# Minibinder mutations at the MraZ interface

The target is the transcriptional regulator MraZ from Pseudomonadota.

Target sequence: MLGGVTHLNLDPKNRLAIPAKYRDILQSLSGGKIVITLESAQCLLIYPENEWGVVRDKVQNLPNSLHPLVKSYQRLVLGYAENLEIDKSGRVLLPAILKQMAKLDKEIVLVGMGNKFELWDKNSWHQETEKALQSSAEDLAQLLNGFNL

Starting binder sequence: GDDDEDLSEEERERRRRRREEARQRIFEAALRLLFHMITQGDPDEGLIKLILDVIEKVNFTKEEKELLYAIIEIVLQ

This is the structural model for those sequences.
């Protein structure tokens, strides 16, 4: 179970130092192999390779639909996915395009989310924590209330 | 067509357009919630119950309902 919030800096070569507390766990789960991708431009997702397999299979098995949102979701999660391996010094090189899409600068925040990590720019993380009370259920209920006009 | 008979034809058309637009937004919101559950790997049973209630209350097309149910099944695997 991956958990915790860690404030970090990318090094000048855009490498992420994986905190020591996670290295044994990631070695045990997937041999130090991870997958990095995104579902939106807000943050990157970092999965141990074994957990990625579960997500990938579900996304690949979404109904073969012409609906644009299904295809767009698949393009982001599957199309930008990169296989990486943690090196001997505990670091990974962030793919340049993913760093750009999530607008990561030097100061970053690594967030354990159970089966994966989120990797945030520090400013984006600050804005997200200020929105912590926002609920998608409230958005859906509000839209439904307007349906019978 | 609850109280449509008292409305002008122009007002009935505006009401139909608003209803169709709301239906589309609700459908897309439900999809985005389900997609997020897949990438999070931790299905939210309360939100799934809300989506199921939405499917019962909103006149989605057969194709839209089938898509939502299929994705709910994948989320719950």
């Amino acid at each position: 179970m991956l958990g915790g919030v860690t404030h970090l800096n990318l090094d000048p070569k855009n490498r992420l130092a994986i905190p020591a507390k996670y290295r044994d766990i990631l070695q045990s789960l997937s041999g130090g192999k991870i997958v990095i991708t995104l579902e939106s431009a807000q943050c990157l997702l970092i999965y141990p390779e074994n957990e990625w397999g579960v997500v990938r299979d579900k996304v690949q098995n979404l109904p073969n639909s012409l609906h644009p949102l299904v295809k767009s979701y698949q393009r982001l999660v599957l199309g930008y996915a990169e296989n990486l391996e943690i090196d001997k010094s505990g670091r990974v090189l962030l793919p340049a395009i993913l760093k750009q899409m999530a607008k990561l600068d030097k100061e970053i925040v690594l967030v354990g989310m159970g089966n994966k990590f989120e990797l945030w720019d520090k400013n984006s993380w600050h804005q997200e924590t200020e929105k912590a009370l926002q609920s998608s259920a409230e958005d859906l209920a509000q839209l439904l209330n307007g349906f019978n006009l | 067509g609850d109280d449509d008979e008292d409305l002008s034809e122009e007002e009935r058309e505006r009401r139909r357009r608003r209803r169709e637009e709301a239906r589309q937004r609700i459908f897309e919101a439900a999809l985005r919630l389900l997609f997020h559950m897949i990438t999070q790997g931790d299905p939210d049973e309360g939100l799934i119950k809300l989506i199921l209630d939405v499917i019962e209350k909103v006149n989605f097309t057969k194709e839209e309902k089938e898509l939502l149910y299929a994705i709910i099944e994948i989320v719950l695997q």

All structures and outcomes here are computed predictions, and none has been confirmed by experiment.

## The surface around target L69, Y73 and E39

The first design changes the binder from L to Y at position 31 and I to K at 71. Binder L31, in helix 1, rests on target L69, and I71, in helix 3, on target L62 and P63. The pair is predicted to be severely damaging. No reliable bound arrangement emerges. A large ring and a charge probably suit this nonpolar surface poorly, though their effects cannot be separated.

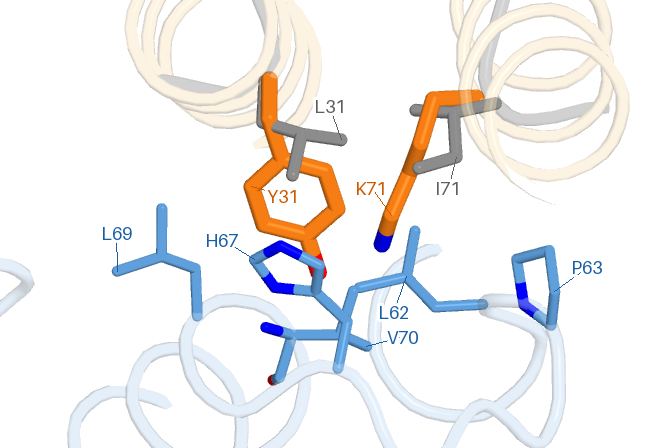
L to Y at 31 and I to K at 71, overlaid on the earlier pose near target L62, P63 and L69, with old side chains gray, new ones orange and target residues blue. In every panel, a dashed line is a polar contact in that particular model; the text counts only contacts that most of the models share.

H to K at position 36 replaces a helix 1 residue that hydrogen-bonds to target E39. This is predicted to be tolerated, leaving the design level with the starting binder, which remains the running best. K36 forms a salt bridge with the same glutamate, so one polar contact apparently stands in for another.

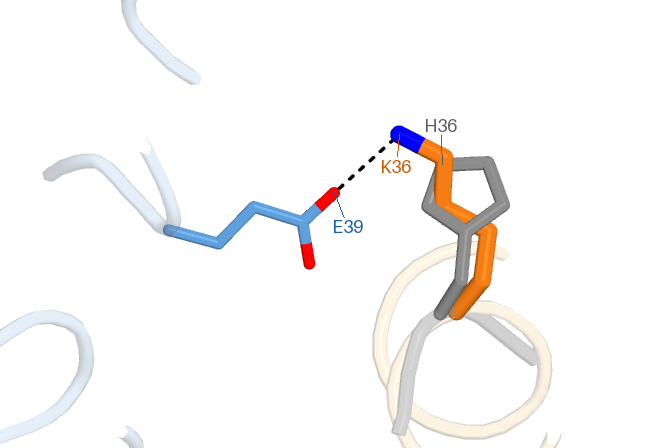
H to K at 36, beside target E39.

The next design combines Q to K at position 40, G to D at 41, L to F at 50 and A to I at 70. Binder Q40 hydrogen-bonds to target K116, and G41 grazes target N115; L50 lies on target L140, and A70 on target P63. The prediction is that the set is damaging. Binder K40 and D41 form salt bridges with target E118 and K58, respectively, and F50 and I70 keep their predecessors' partners. However, D41 sits near the like charge of target E51, and binder T39 loses its hydrogen bond to target E39, which may outweigh the gains.

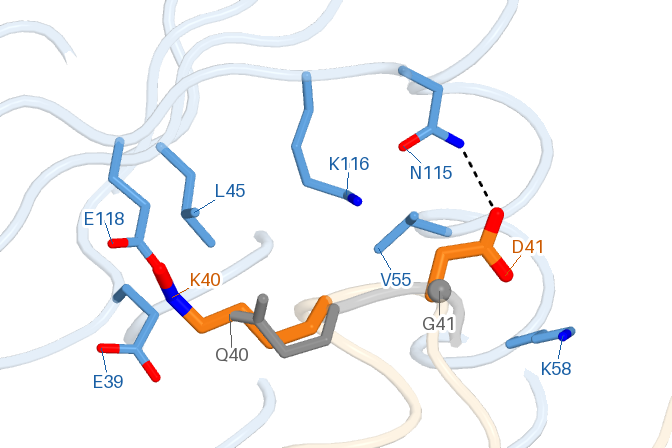
Q to K at 40 and G to D at 41, with target K58, N115, K116 and E118.

L to V at position 33 comes with F to Y at 35. Binder L33 only brushes target L140, whereas F35 nestles among target L62, L69, V70 and Y73. Together they are predicted to be strongly damaging. Binder V33 meets target S136, while Y35 contacts target Y73 and V77 but leaves L62, L69 and V70. The added hydroxyl may pull the ring out of its hydrophobic seat, although neither mutation is tested alone.

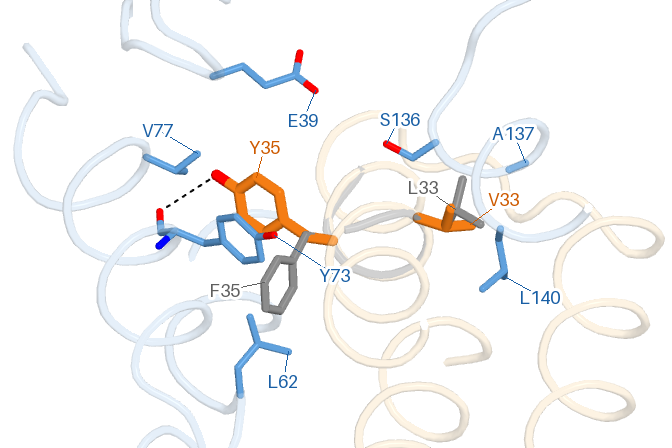
F to Y at 35 and L to V at 33, with target L62, Y73, V77 and S136.

## Helix 1 and the contacts of helix 3

R to Q at position 18 alters a helix 1 residue with no lasting target contact. The mutation is predicted to be tolerated, with no real change. Q18 also stays clear of the target, which probably explains why the lost charge matters little.

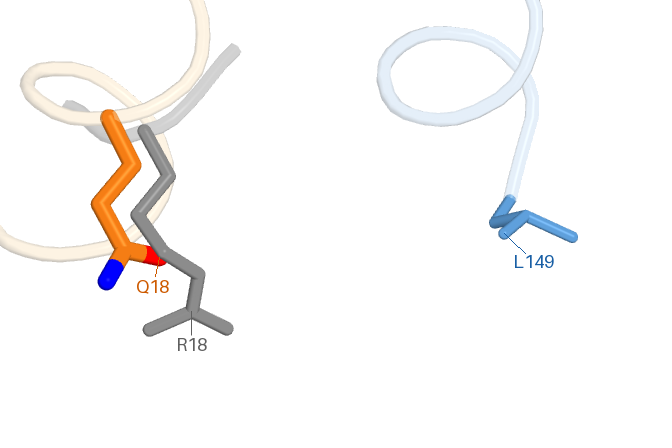
R to Q at 18, with target L149.

In helix 3, I to F at position 74 enlarges a side chain lying against target K58 and L62. The larger residue is predicted to be damaging. F74 contacts target N61 and L62 but leaves K58, and binder I71 loses target P63. The ring may be too bulky for this helix to settle as before.

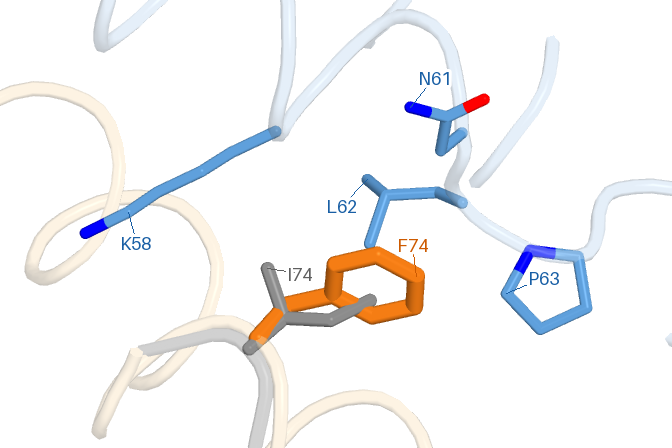
I to F at 74, near target K58, N61, L62 and P63.

Another design makes R to Q at position 15, A to Y at 22, H to Y at 36 and V to W at 75. Binder R15 has no stable contact, A22 skims target G146 and F147, H36 bonds to target E39, and V75 grazes target K58. This combination is predicted to be highly damaging. Y22 gains packing on target L143, G146 and F147, and W75 makes a backbone hydrogen bond with target K58. Yet binder positions 36 and 39 both lose their hydrogen bonds to target E39, a plausible cost.

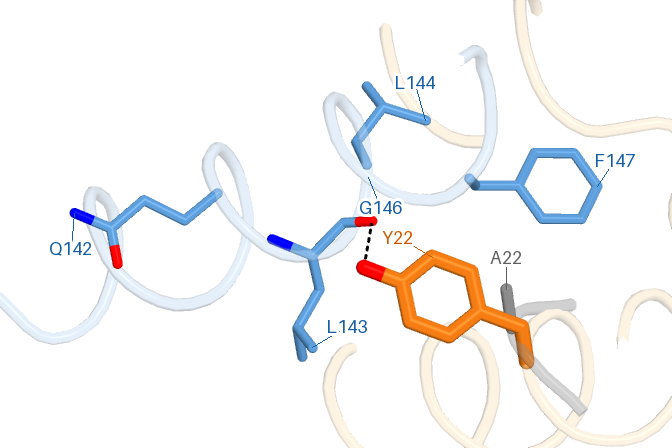
A to Y at 22, against target L143, G146 and F147.

I to Y at position 26 is joined by Q to L at 40, V to I at 54 and L to P at 67. On the target, binder I26 contacts F147, Q40 bonds to K116, V54 brushes L144, and L67 covers P63 and H67. The predicted effect is damaging. Binder I54 packs more broadly, but Y26 trades target F147 for L143, L40 loses the hydrogen bond, and P67 shifts to target L66. Proline may also distort helix 3, so several causes are possible.

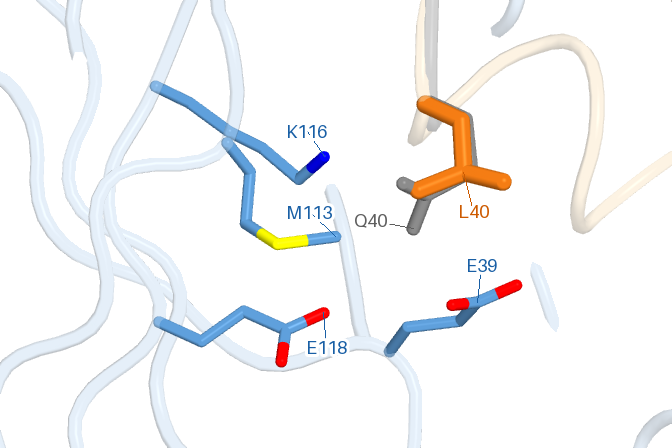
Q to L at 40, near target E39, M113, K116 and E118.

L to K at position 31 and F to W at 35 change the binder leucine on target L69 and the phenylalanine among target L62, L69, V70 and Y73. Severe damage is predicted, and the complex has no dependable pose. Burying a charge while enlarging a closely fitted ring probably disrupts the hydrophobic center.

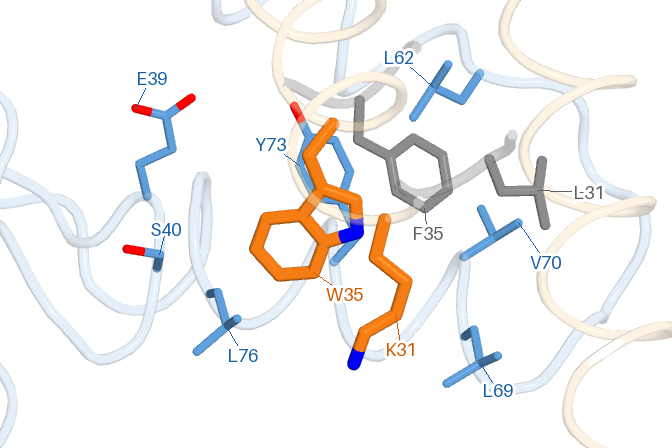
F to W at 35 and L to K at 31, with target L62, L69, V70 and Y73.

I to Y at position 74 returns to the binder residue on target K58 and L62. Tyrosine is predicted to be damaging here. It keeps both partners and hydrogen-bonds to the backbone of target N61, but binder I71 again loses target P63. Both rings tried at 74 share that loss, suggesting that their bulk displaces a neighbor.

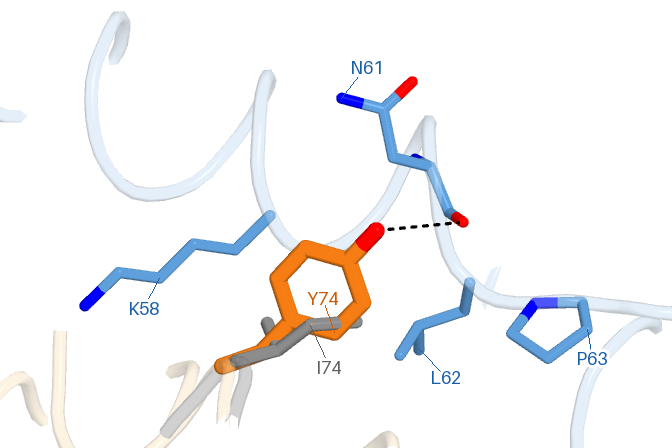
I to Y at 74, near target K58, N61, L62 and P63.

R to E at position 15 reverses a charge on helix 1 where there is no steady target contact. The reversal is predicted to be tolerated and essentially neutral. E15 finds no partner either, so charge here seems unimportant to the interface.

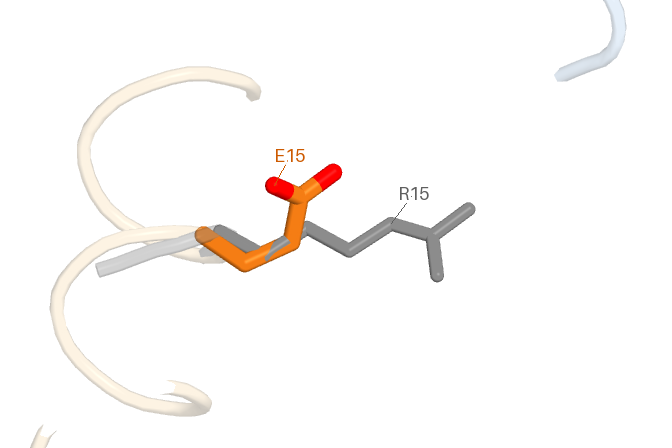
R to E at 15, with the old binder overlaid on the new pose and no target residue near enough to draw.

A further design has A to L at position 29, F to V at 35, I to Y at 38 and T to V at 39. Binder A29 grazes target L143, F35 fills the patch around target L69, I38 leans on target K58, and T39 hydrogen-bonds to target E39 and Y47. These mutations are predicted to be very damaging. L29 and Y38 add packing, but V35 retains only target L62 and Y73, and V39 loses the hydrogen bonds. Binder I71 and I74 both leave target L62. An underfilled center may let the binder shift.

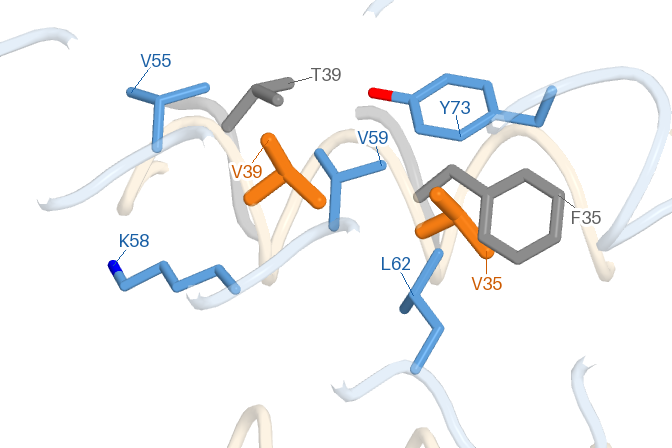
T to V at 39 and F to V at 35, with the old binder overlaid on the new pose near target V59, L62 and Y73.

A to E at position 22 puts a charge where the binder lightly touches target G146 and F147. It is predicted to be tolerated, with no clear gain or loss. E22 makes no stable contact, and the alanine probably contributes little to begin with. The starting binder is still the running best.

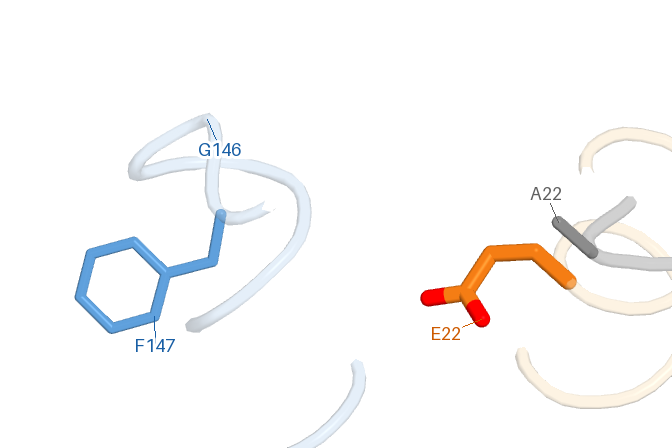
A to E at 22, near target G146 and F147.

## The loop after helix 1 and the patch near target H67

L to M at position 33 accompanies G to N at 41. Binder L33 and G41 make only glancing contact with target L140 and N115, respectively. The pair is predicted to be advantageous and becomes the running best. M33 packs against target L140, and N41 hydrogen-bonds to target E51 and K58. A neutral amide can plausibly serve both charges without the repulsion that D41 faces, but the credit may belong to either mutation.

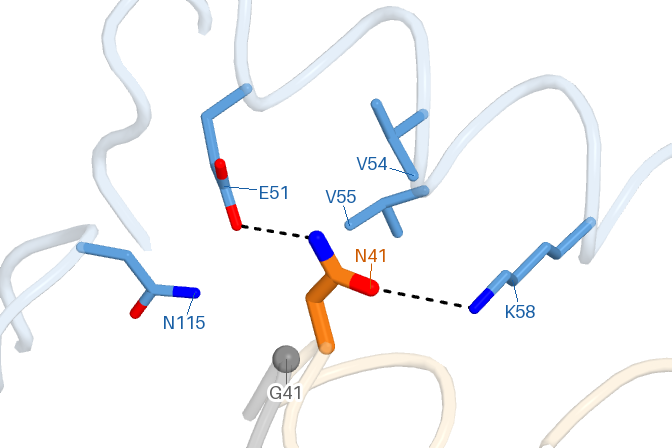
G to N at 41, with target E51, K58 and N115.

On that background come E to R at position 28, N to K at 41, L to W at 47 and K to I at 57. Binder E28 lies on target L69, N41 bonds to target E51 and K58, L47 has no steady partner, and K57 skims target F147. The result is predicted to be strongly damaging. R28 stays on target L69 and W47 reaches target A137, but K41 loses both hydrogen bonds, and binder Q40 loses its bonds to target N115 and K116. Disruption of this polar network is a likely contributor.

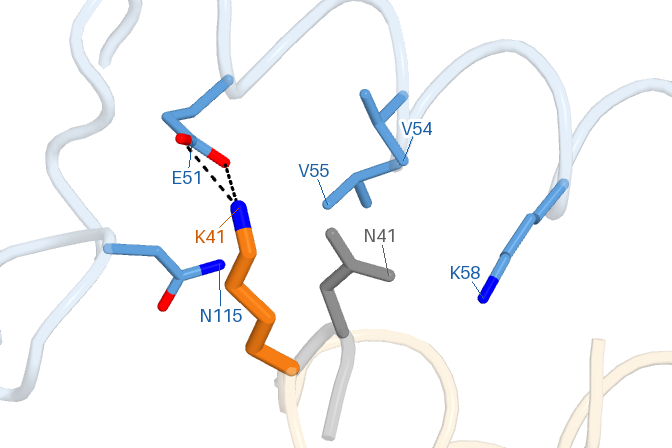
N to K at 41, with target E51, K58 and N115.

L to G at position 67 removes a helix 3 side chain that packs against target P63 and H67. This mutation is predicted to be advantageous, and it joins M33 and N41 in the running best. G67 hardly touches the target, and binder A70 loses target P63. However, binder F27 now reaches target L66, and E28 packs and hydrogen-bonds with target H67. The vacated space seems to let helix 1 fit more closely, without the backbone strain that the earlier proline may impose.

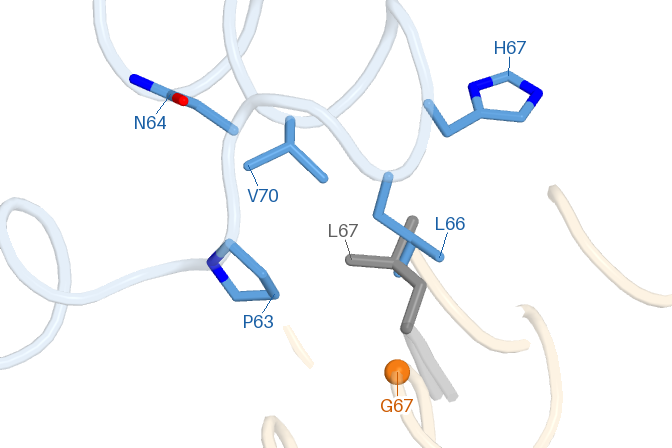
L to G at 67, near target P63, L66 and H67.

## The flanks of helix 1

The next mutations are R to Y at position 19, E to W at 28, Q to Y at 40 and L to F at 68. Binder R19 brushes target F147 to L149, and E28 contacts target H67 and L69. Q40 hydrogen-bonds to target N115, K116 and E118, while L68 grazes target L66. The set is predicted to be severely damaging. Y19 and Y40 gain packing, but W28 loses the hydrogen bond to target H67. Binder R32 leaves target L69, and H36 loses its bond to target E39, suggesting that the rings crowd helix 1.

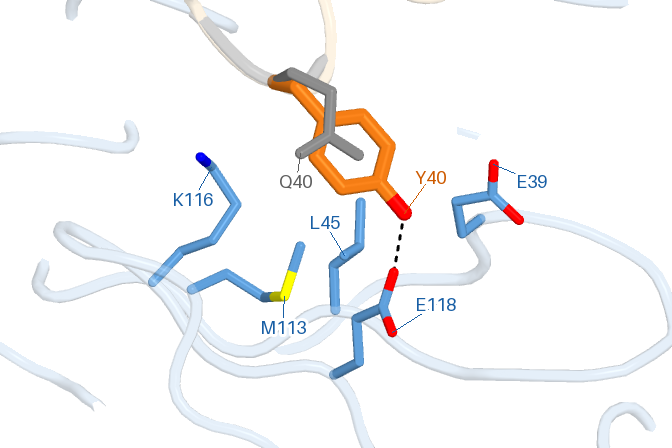
Q to Y at 40, among target E39, L45, M113, K116 and E118.

R to I at position 19 is combined with E to Q at 28, E to K at 64 and Q to I at 77. Binder R19 skims target F147, E28 bonds to target H67, E64 grazes target L66, and Q77 has a backbone hydrogen bond with target K58. Overall the design is predicted to be tolerated but no better, and it is not carried forward. I19 packs on target F147, while Q28 and I77 lose their predecessors' hydrogen bonds. Small gains and losses may cancel.

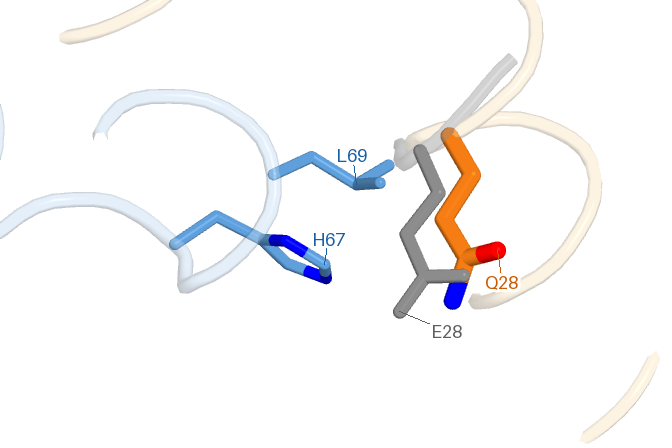
E to Q at 28, beside target H67 and L69.

A to L at position 22 arrives with T to I at 39, Q to D at 40 and A to Q at 70. In the running best, A22 rests on target F147, and T39 hydrogen-bonds to target E39, Y47 and Y73. Q40 bonds to target N115, K116 and E118, and A70 has no stable partner. The combination is predicted to be advantageous and is kept. L22 covers target G146 and F147, and Q70 meets target P63. I39 gives up the bonds to target E39 and Y73 but packs against E39, L45, Y73, V77 and K116, while D40 forms a salt bridge with target K116. Fuller packing and charge pairing probably help, though no mutation is isolated.

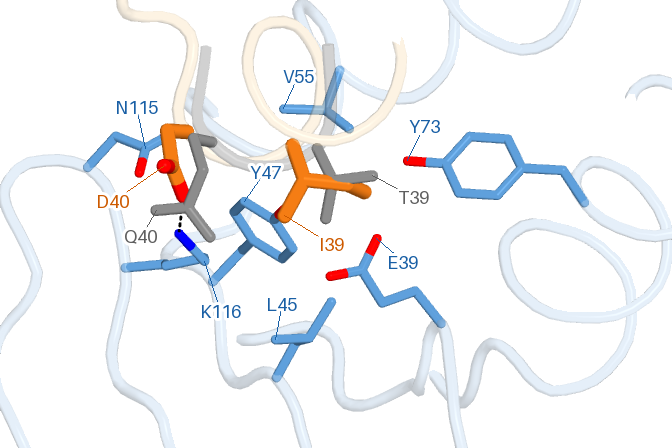
T to I at 39 and Q to D at 40, with target E39, L45, Y47, Y73, N115 and K116.

## The whole interface

The overall best design carries L22, M33, I39, D40, N41, G67 and Q70. It has a confidently modeled interface and is predicted to be strongly advantageous relative to the start.

Final binder sequence: GDDDEDLSEEERERRRRRREELRQRIFEAALRMLFHMIIDNDPDEGLIKLILDVIEKVNFTKEEKEGLYQIIEIVLQ

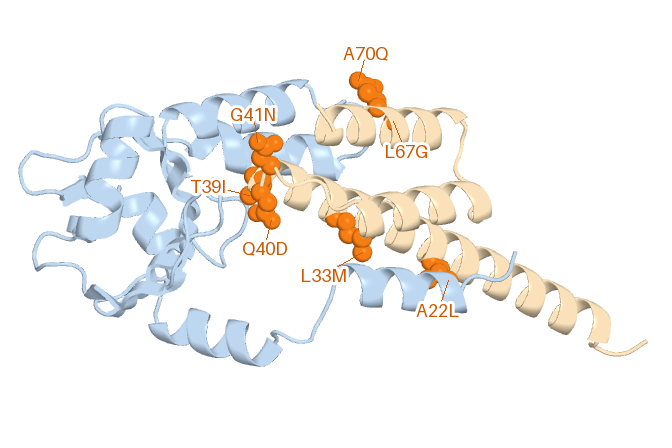
The final complex, with the target pale blue, the binder pale orange and the side chains that differ from the start as orange spheres.

The predictions favor a closely fitted hydrophobic center, with binder L31, F35, I71 and I74 covering the target surface formed by L62, P63, L69, V70 and Y73. Every design that alters these residues fares worse, although only position 74 is tested alone. Binder L22, I26, M33 and L50 extend the nonpolar contact along target L140 to F147.

At the end of helix 1, the favored arrangement has a hydrogen-bond donor at 36 for target E39, isoleucine at 39 near target L45 and Y73, an acid at 40 for target K116, and a neutral amide at 41 near target E51 and K58. The choices at 39 to 41 rest on combined mutations. Glycine at 67 is favored on its own, apparently making room for binder F27 and E28 against target L66 and H67.

Positions 15 and 18 appear free to vary. The predictions disfavor aromatic rings at 74 and, less directly, charges in the hydrophobic center, a resized ring at 35, and bulky residues that gain contacts while displacing their neighbors.